# Mutations in a minibinder against a Hornefia thioesterase domain-containing protein

The target was a thioesterase domain-containing protein from Hornefia.

Target sequence: MTKQEFEEYLKETLGFAALQPERFNAALGVRYMDCGVEPAPFAEFLYQAKEEHRNPYGGIHGGIISSLVDYCTGTGAVAVTRHFVTTVDLSVSYLRALNGENFRIRVEYTHVGGRMISALVRVSDLDSGELCATAQLNFMQLAEKPRGLAV

Starting binder sequence: MAKLEELRSASPKERKELLKEVFKELRKVLRENEPDSPEIKELAEEIKEHGSPEFVREFWRFLMQ

This is the structural model for those sequences.
Amino acid sequence: MTKQEFEEYLKETLGFAALQPERFNAALGVRYMDCGVEPAPFAEFLYQAKEEHRNPYGGIHGGIISSLVDYCTGTGAVAVTRHFVTTVDLSVSYLRALNGENFRIRVEYTHVGGRMISALVRVSDLDSGELCATAQLNFMQLAEKPRGLAV
Amino acid sequence: MAKLEELRSASPKERKELLKEVFKELRKVLRENEPDSPEIKELAEEIKEHGSPEFVREFWRFLMQ
């Protein structure tokens, strides 16, 4: 898989979700930012803060951060494998409040096996460069063709 | 897009051939535009108005080839 092919797959997957704008993933507001395939696959996504995602203190709600991490990682897993995937587990560490406006979500795929996909994620403030959250996720490739996916 | 409307009125033979053309055009739109762009928003509205759940599933299968 070339970088250009991976980029195309990422854009298709994000765009497909956006065709149902009322659904949760599309409503998060994620854009493609960058990707690569050497030495291992990575994808970067832009999240521009929405006021409805902020908690009473002004930072992005932890549940929204977890959702962004899950969505971005799953999007890249579909693009890398060309299969439906499902989240097996997700662990997020919230290191700094996300008080800014523009965030980079960088996903590095540390393992792409026959069934299991593992990733490390960094969420950083794009303007300051500060690391705000880290995550580790595992996904499983689904053997069955898409049937009841509400996409 | 007028092509989604044509699919509903097309004969079975015409529908199959037109569907492939439609999917290739849709894929190009997804590749070339941001998810929050006017182009994607307009497409989403057209699919909501003229599409079907089966159309959406078939499009996804096409993308995943």

All structures and changes in binding were computed predictions, and none was checked by experiment.

Step 1. The binder's valine 22, which had no lasting target contact, was changed to lysine, and methionine 64, which rested on target Val78, Arg82 and His83, to leucine. The variant was predicted to perform on par with the starting design, which remained the incumbent. Lys22 stayed out of the interface, while Leu64 met target Arg82 and Phe84, probably trading one nonpolar contact for another.

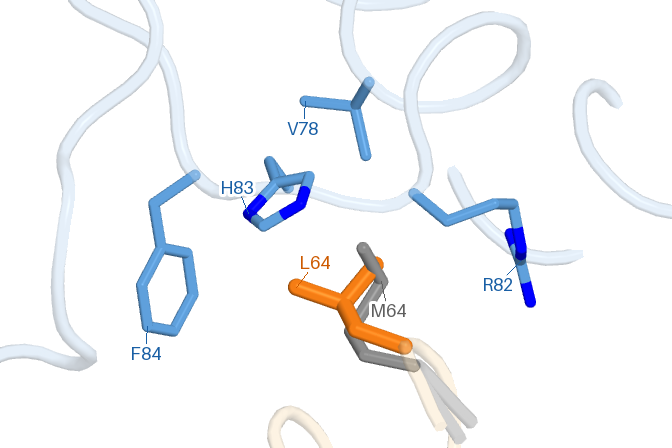
Methionine 64 to leucine beside target Val78, Arg82, His83 and Phe84, with the old side chain gray, the new orange and target residues blue. Throughout, dashed lines are the polar contacts of just the one model drawn; the description keeps to bonds found in a majority of the models.

Step 2. Leucine 30 was changed to isoleucine and proline 35 to glutamate. The leucine had lain against target Glu12, Gly15, Phe16 and Leu19, the proline against target Leu14. The pair amounted to a large downgrade in predicted binding. Ile30 lost target Phe16, while Glu35 added target Ala18. Isoleucine's branching near the backbone may have fitted poorly, or the glutamate may have been ill suited to nonpolar neighbors.

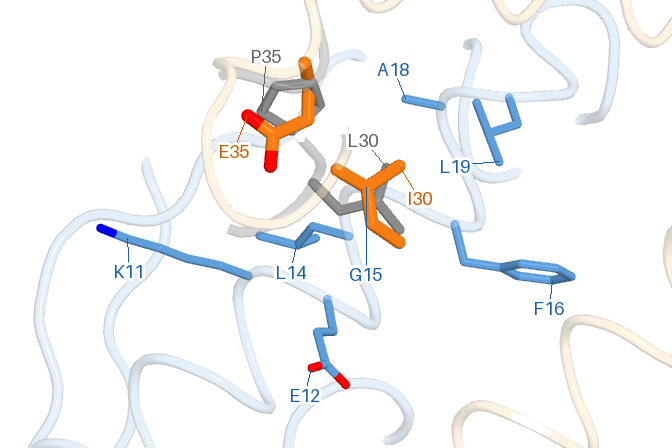
Leucine 30 to isoleucine and proline 35 to glutamate, with target Leu14, Gly15, Phe16 and Ala18.

Step 3. Arginine 31 was changed to lysine, phenylalanine 59 to tyrosine and leucine 63 to valine. On the target, the arginine had formed salt bridges with Glu8 and Glu12, the phenylalanine had covered Phe16 and Leu19, and the leucine had touched Glu12 and Phe16, with a backbone hydrogen bond to Arg82. Swapped into the incumbent, these mutations severely impaired modelled binding. Lys31 made neither bridge, Tyr59 left target Leu19 and hydrogen-bonded to Glu12, and Val63 kept only target Glu12. Lost charge pairing and looser packing could both have contributed.

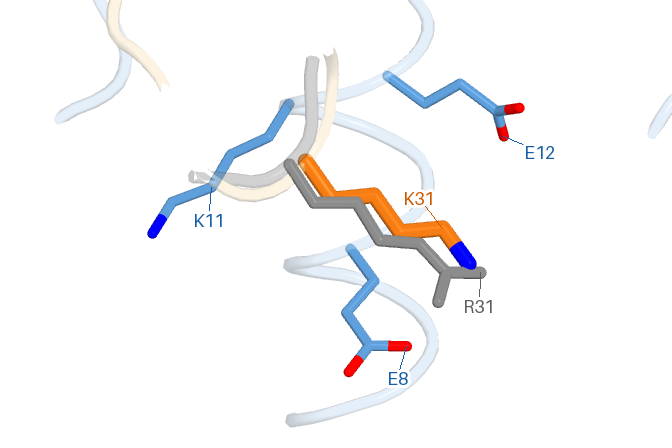
Arginine 31 to lysine, with target Glu8, Lys11 and Glu12.

Step 4. Leucine 30 was changed to methionine, tryptophan 60 to valine and leucine 63 to arginine. All three had touched target Phe16, and the tryptophan also target Thr13, Val78, Phe84 and Pro146. The variant was predicted to perform far worse than the incumbent. Met30 kept leucine's partners, Val60 retained only the two phenylalanines, and Arg63 hydrogen-bonded to target Thr13 instead of Arg82. Binder Arg31 also lost its bridge to target Glu8, one possible cause among several.

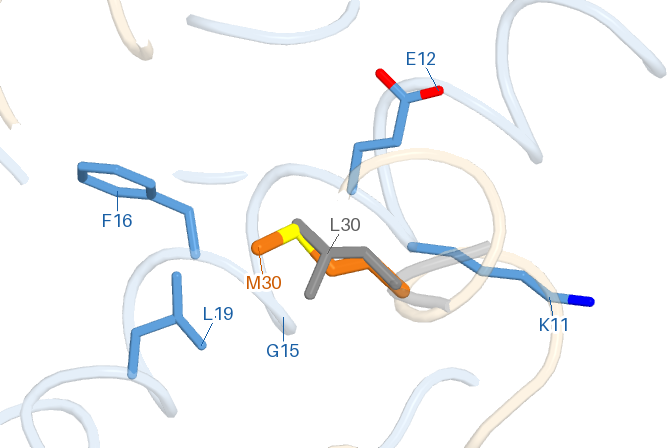
Leucine 30 to methionine, with target Glu12, Gly15, Phe16 and Leu19.

Step 5. Valine 56, which touched only target Phe16, was changed to methionine, and tryptophan 60, spread across target Phe16, Phe84 and their surroundings, to glutamine. The result was an upgrade in predicted binding and became the incumbent. Met56 reached target Phe16, Leu19 and Gln20, Gln60 held both phenylalanines, and binder Met64 gained target Phe84. The longer, flexible methionine plausibly filled out the hydrophobic patch, although neither mutation was tried alone.

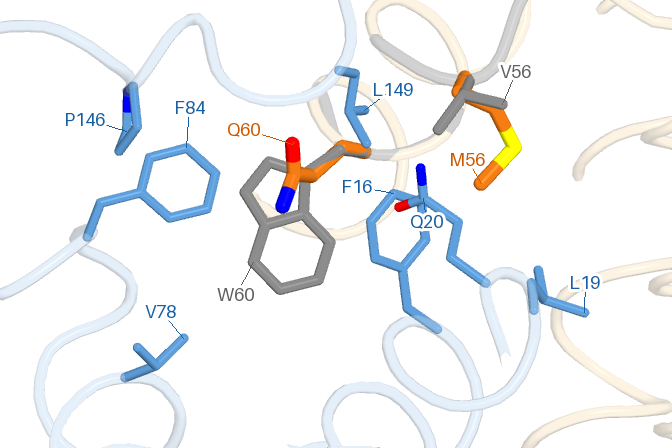
Tryptophan 60 to glutamine and valine 56 to methionine, with target Phe16, Leu19, Gln20 and Phe84.

Step 6. Proline 35 was changed to tryptophan, methionine 56 to isoleucine and glutamine 60 to valine. The proline had touched target Leu14, the others the patch around target Phe16. Placed in the incumbent, the mutations greatly weakened computed binding. Trp35 spread widely and hydrogen-bonded to the backbone of target Val30, and Val60 kept both phenylalanines. However, Ile56 lost target Leu19 and binder Arg31 lost its bridge to target Glu8, which may have outweighed the gains.

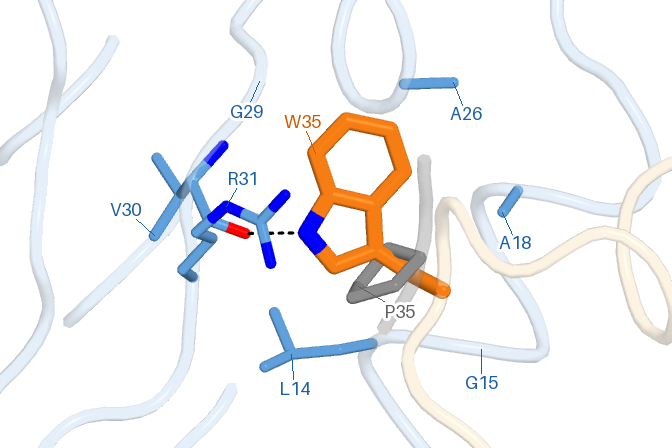
Proline 35 to tryptophan, with target Leu14, Ala18, Gly29, Val30 and Arg31.

Step 7. Arginine 31 was changed to tyrosine, arginine 57 to isoleucine and methionine 64 to glutamine. On the target, the first had bridged Glu8 and Glu12, the second had grazed Ala150, and the third had nestled among Val78, Arg82, His83 and Phe84. In the prediction, this variant fared far worse than the incumbent. Tyr31 met target Glu8 and Lys11 without salt bridges, and Ile57 and Gln64 only skimmed the surface. Losing either the charge or the methionine's packing was a likely cost.

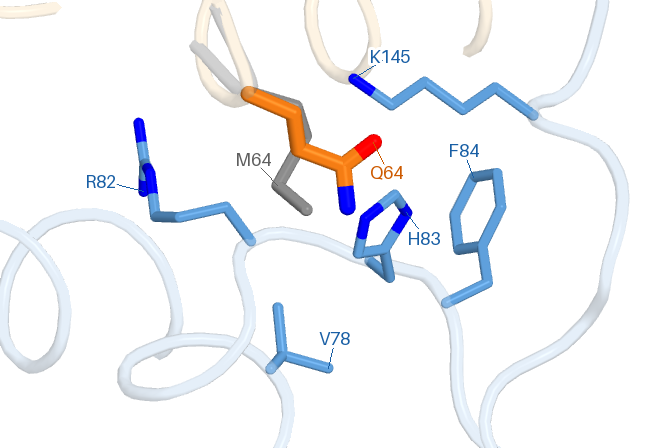
Methionine 64 to glutamine, with target Val78, Arg82, His83 and Phe84.

Step 8. Proline 35 was changed to histidine, glutamine 60 to leucine and arginine 61 to methionine. Their respective target neighbors had been Leu14, the Phe16 and Phe84 pair, and the similarly charged Lys145. The set was a downgrade in expected binding. Each new residue added contacts, including a hydrogen bond from His35 to the backbone of target Val30. Binder Arg31, however, drew near target Arg82 and stopped packing against target Glu12, suggesting an unfavorable shift nearby.

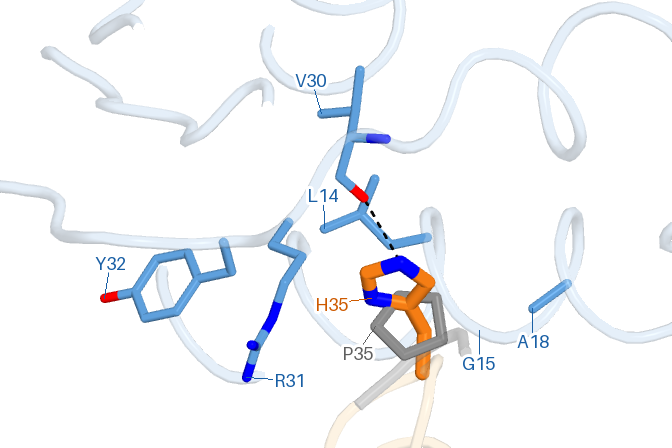
Proline 35 to histidine, with target Leu14, Ala18, Val30 and Arg31.

Step 9. The binder's leucine 19 was changed to glutamine, glutamate 34 to glutamine and leucine 43 to isoleucine. The first had no stable target partner, the second had brushed target Arg31 and Tyr32, and the third had touched target Leu19. Introduced together, they boosted predicted binding, and this design became the incumbent. Gln34 settled against both target residues and hydrogen-bonded to the Tyr32 backbone, while contacts at the other two positions were unchanged. An amide can donate a hydrogen bond where a carboxylate cannot, a plausible but unisolated contribution.

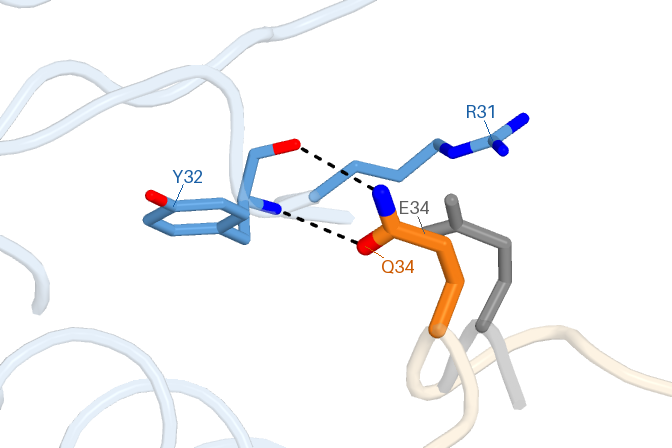
Glutamate 34 to glutamine, with target Arg31 and Tyr32.

Step 10. Leucine 30 was changed to arginine, methionine 56 to asparagine and arginine 57 to leucine. The first two had shared target Phe16 and Leu19, and the third had no lasting contact. The variant was computed to perform far worse than the incumbent, and it could not be placed reliably on the target. Charged and polar groups were probably poor replacements over that hydrophobic patch.

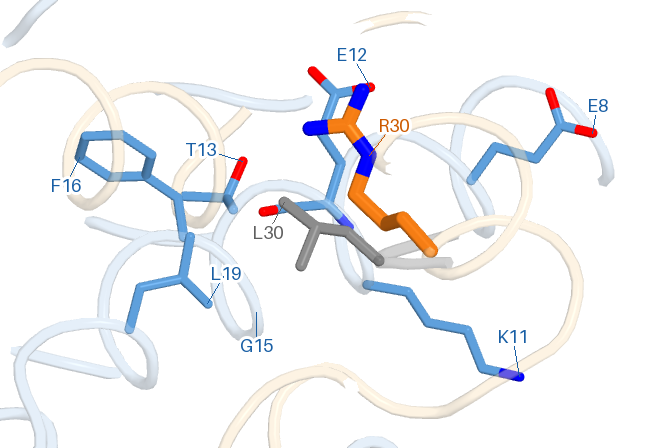
Leucine 30 to arginine, overlaid on the incumbent's pose, with target Gly15, Phe16 and Leu19.

Step 11. Arginine 31, paired with target Glu8 and Glu12, was changed to tyrosine, as was proline 35, which lay against target Leu14 and Arg31. This was a large downgrade in modelled binding. No dependable bound arrangement emerged, so contacts could not explain it, but removal of both salt bridges was a reasonable suspect, as in step 7.

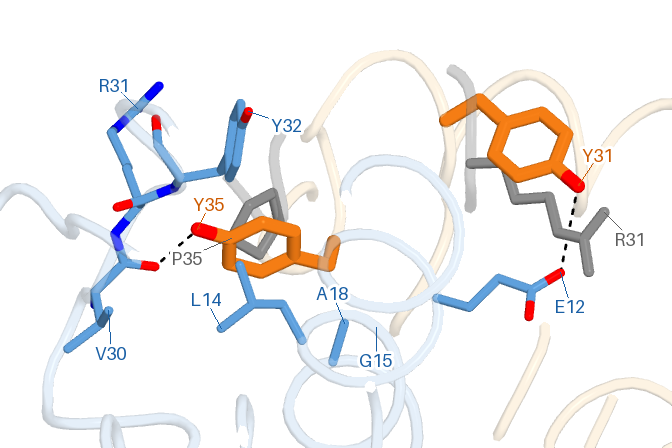
Proline 35 and arginine 31 to tyrosine, with target Glu12, Leu14, Ala18 and Arg31.

Step 12. Proline 35, still against target Leu14 and Arg31, was changed to valine, and arginine 61, now without a steady partner, to tyrosine. These mutations left predicted binding about the same, and the incumbent stayed. Val35 added target Ala18, and Tyr61 met target Lys145 with a backbone hydrogen bond. Reduced packing by binder Gln34 and Asp36 may have offset those additions.

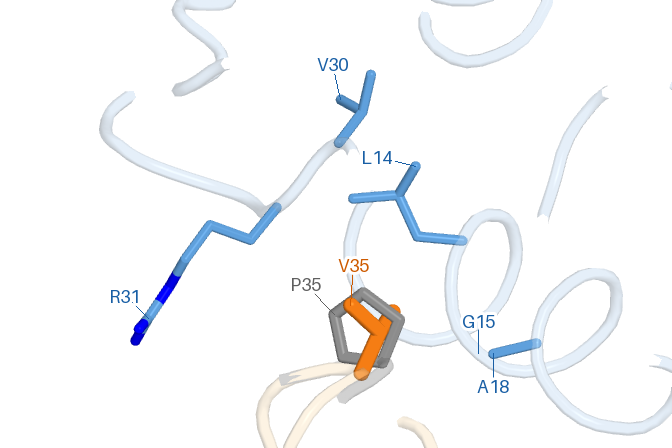
Proline 35 to valine, with target Leu14, Ala18 and Arg31.

Step 13. Phenylalanine 59, which covered target Phe16 and Leu19, was changed to leucine, and the unengaged arginine 61 to glutamine. The variant was predicted to roughly match the incumbent and was not adopted. Leu59 kept only target Phe16, Gln61 remained free, and binder Ile40 regained target Ala18. A smaller hydrophobic side chain apparently sufficed at position 59.

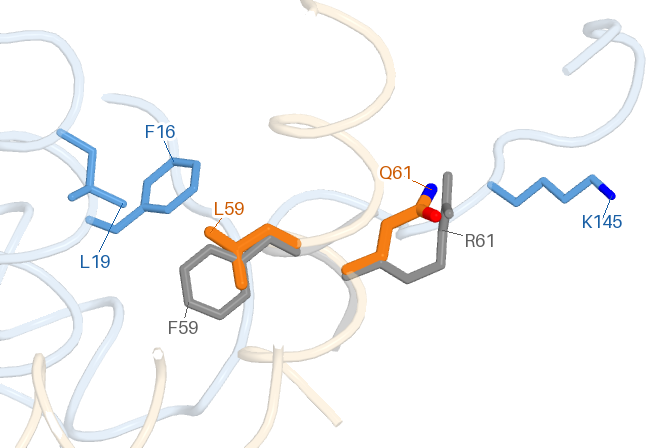
Phenylalanine 59 to leucine and arginine 61 to glutamine, with target Phe16, Leu19 and Lys145.

Step 14. Arginine 57 was changed to leucine, arginine 61 to glutamine and leucine 63 to lysine. Only the last had held steady contacts, with target Glu12, Phe16 and Arg82. The set was about neutral for computed binding, leaving the incumbent in place. Leu57 stayed free, Gln61 touched target Lys145, and Lys63 preserved all of leucine's contacts, perhaps because its hydrocarbon stem packed similarly.

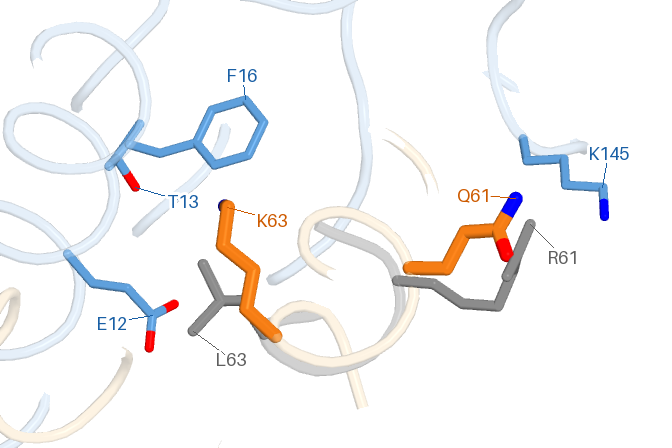
Leucine 63 to lysine and arginine 61 to glutamine, with target Glu12, Phe16 and Lys145.

Step 15. Arginine 57 and phenylalanine 59 were each changed to tyrosine, and arginine 61 to lysine. Only the phenylalanine had engaged the target, at Phe16 and Leu19. Swapped into the incumbent, the mutations impaired predicted binding. Tyr59 kept both partners, Tyr57 reached target Lys145 and Lys61 stayed free. The contacts did not explain the decline, though a hydroxyl beside the hydrophobic patch may have been costly.

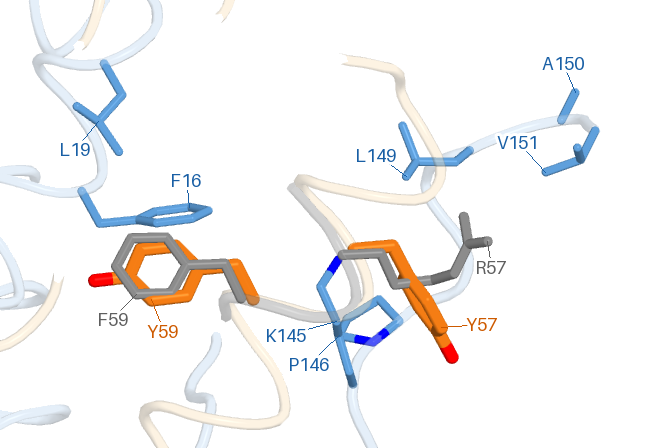
Phenylalanine 59 and arginine 57 to tyrosine, with target Phe16, Leu19 and Lys145.

Step 16. Leucine 30 and glutamine 34 were each changed to arginine, and alanine 44 to glutamine. On the target, the leucine had covered Gly15, Phe16 and Leu19, the glutamine Arg31 and Tyr32, and the alanine Leu19 and Pro21. The variant was predicted to perform far worse than the incumbent and had no trustworthy placement. Larger polar residues may have crowded the nonpolar surface, and target Arg31 may have repelled binder Arg34.

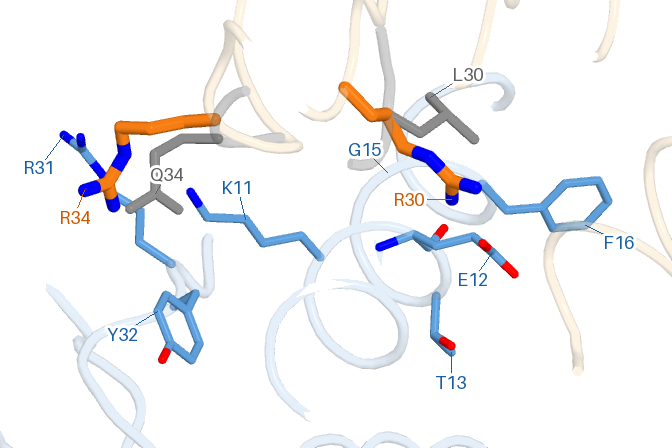
Leucine 30 and glutamine 34 to arginine, overlaid on the incumbent's pose, with target Gly15, Phe16, Arg31 and Tyr32.

The best design came from step 9, with a confidently modelled interface and better predicted binding than the start. It carried valine 56 to methionine and tryptophan 60 to glutamine from step 5, plus leucine 19 to glutamine, glutamate 34 to glutamine and leucine 43 to isoleucine.

Final binder sequence: MAKLEELRSASPKERKELQKEVFKELRKVLRENQPDSPEIKEIAEEIKEHGSPEFMREFQRFLMQ

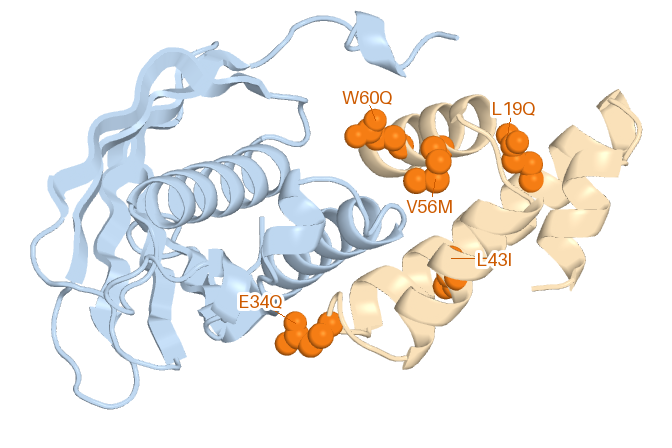
The final complex, with the target pale blue, the binder pale orange and side chains that differ from the start as orange spheres.

Because mutations always came in groups, preferences at single positions remained inferences. The predictions favored nonpolar cover for target Phe16 and Leu19, supplied by binder Leu30, Met56 and phenylalanine or leucine at 59, supported by Ile43, Ala44 and Ile47. Binder Gln60 and Met64 extended the packing to target Phe84, and position 63 accepted leucine or lysine. Around this core, the favored design paired binder Arg31 with target Glu8 and Glu12, binder Asp36 with target Arg31, and binder Gln34 with the backbone of target Tyr32.

The predictions disfavored binders that replaced Leu30, Arg31 or Met56, or carried tyrosine at 59, valine or arginine at 63, or glutamine at 64. Designs with proline or valine at 35 fared better than those with aromatic or acidic residues there, and extra contacts from positions 57 and 61 brought no evident predicted benefit.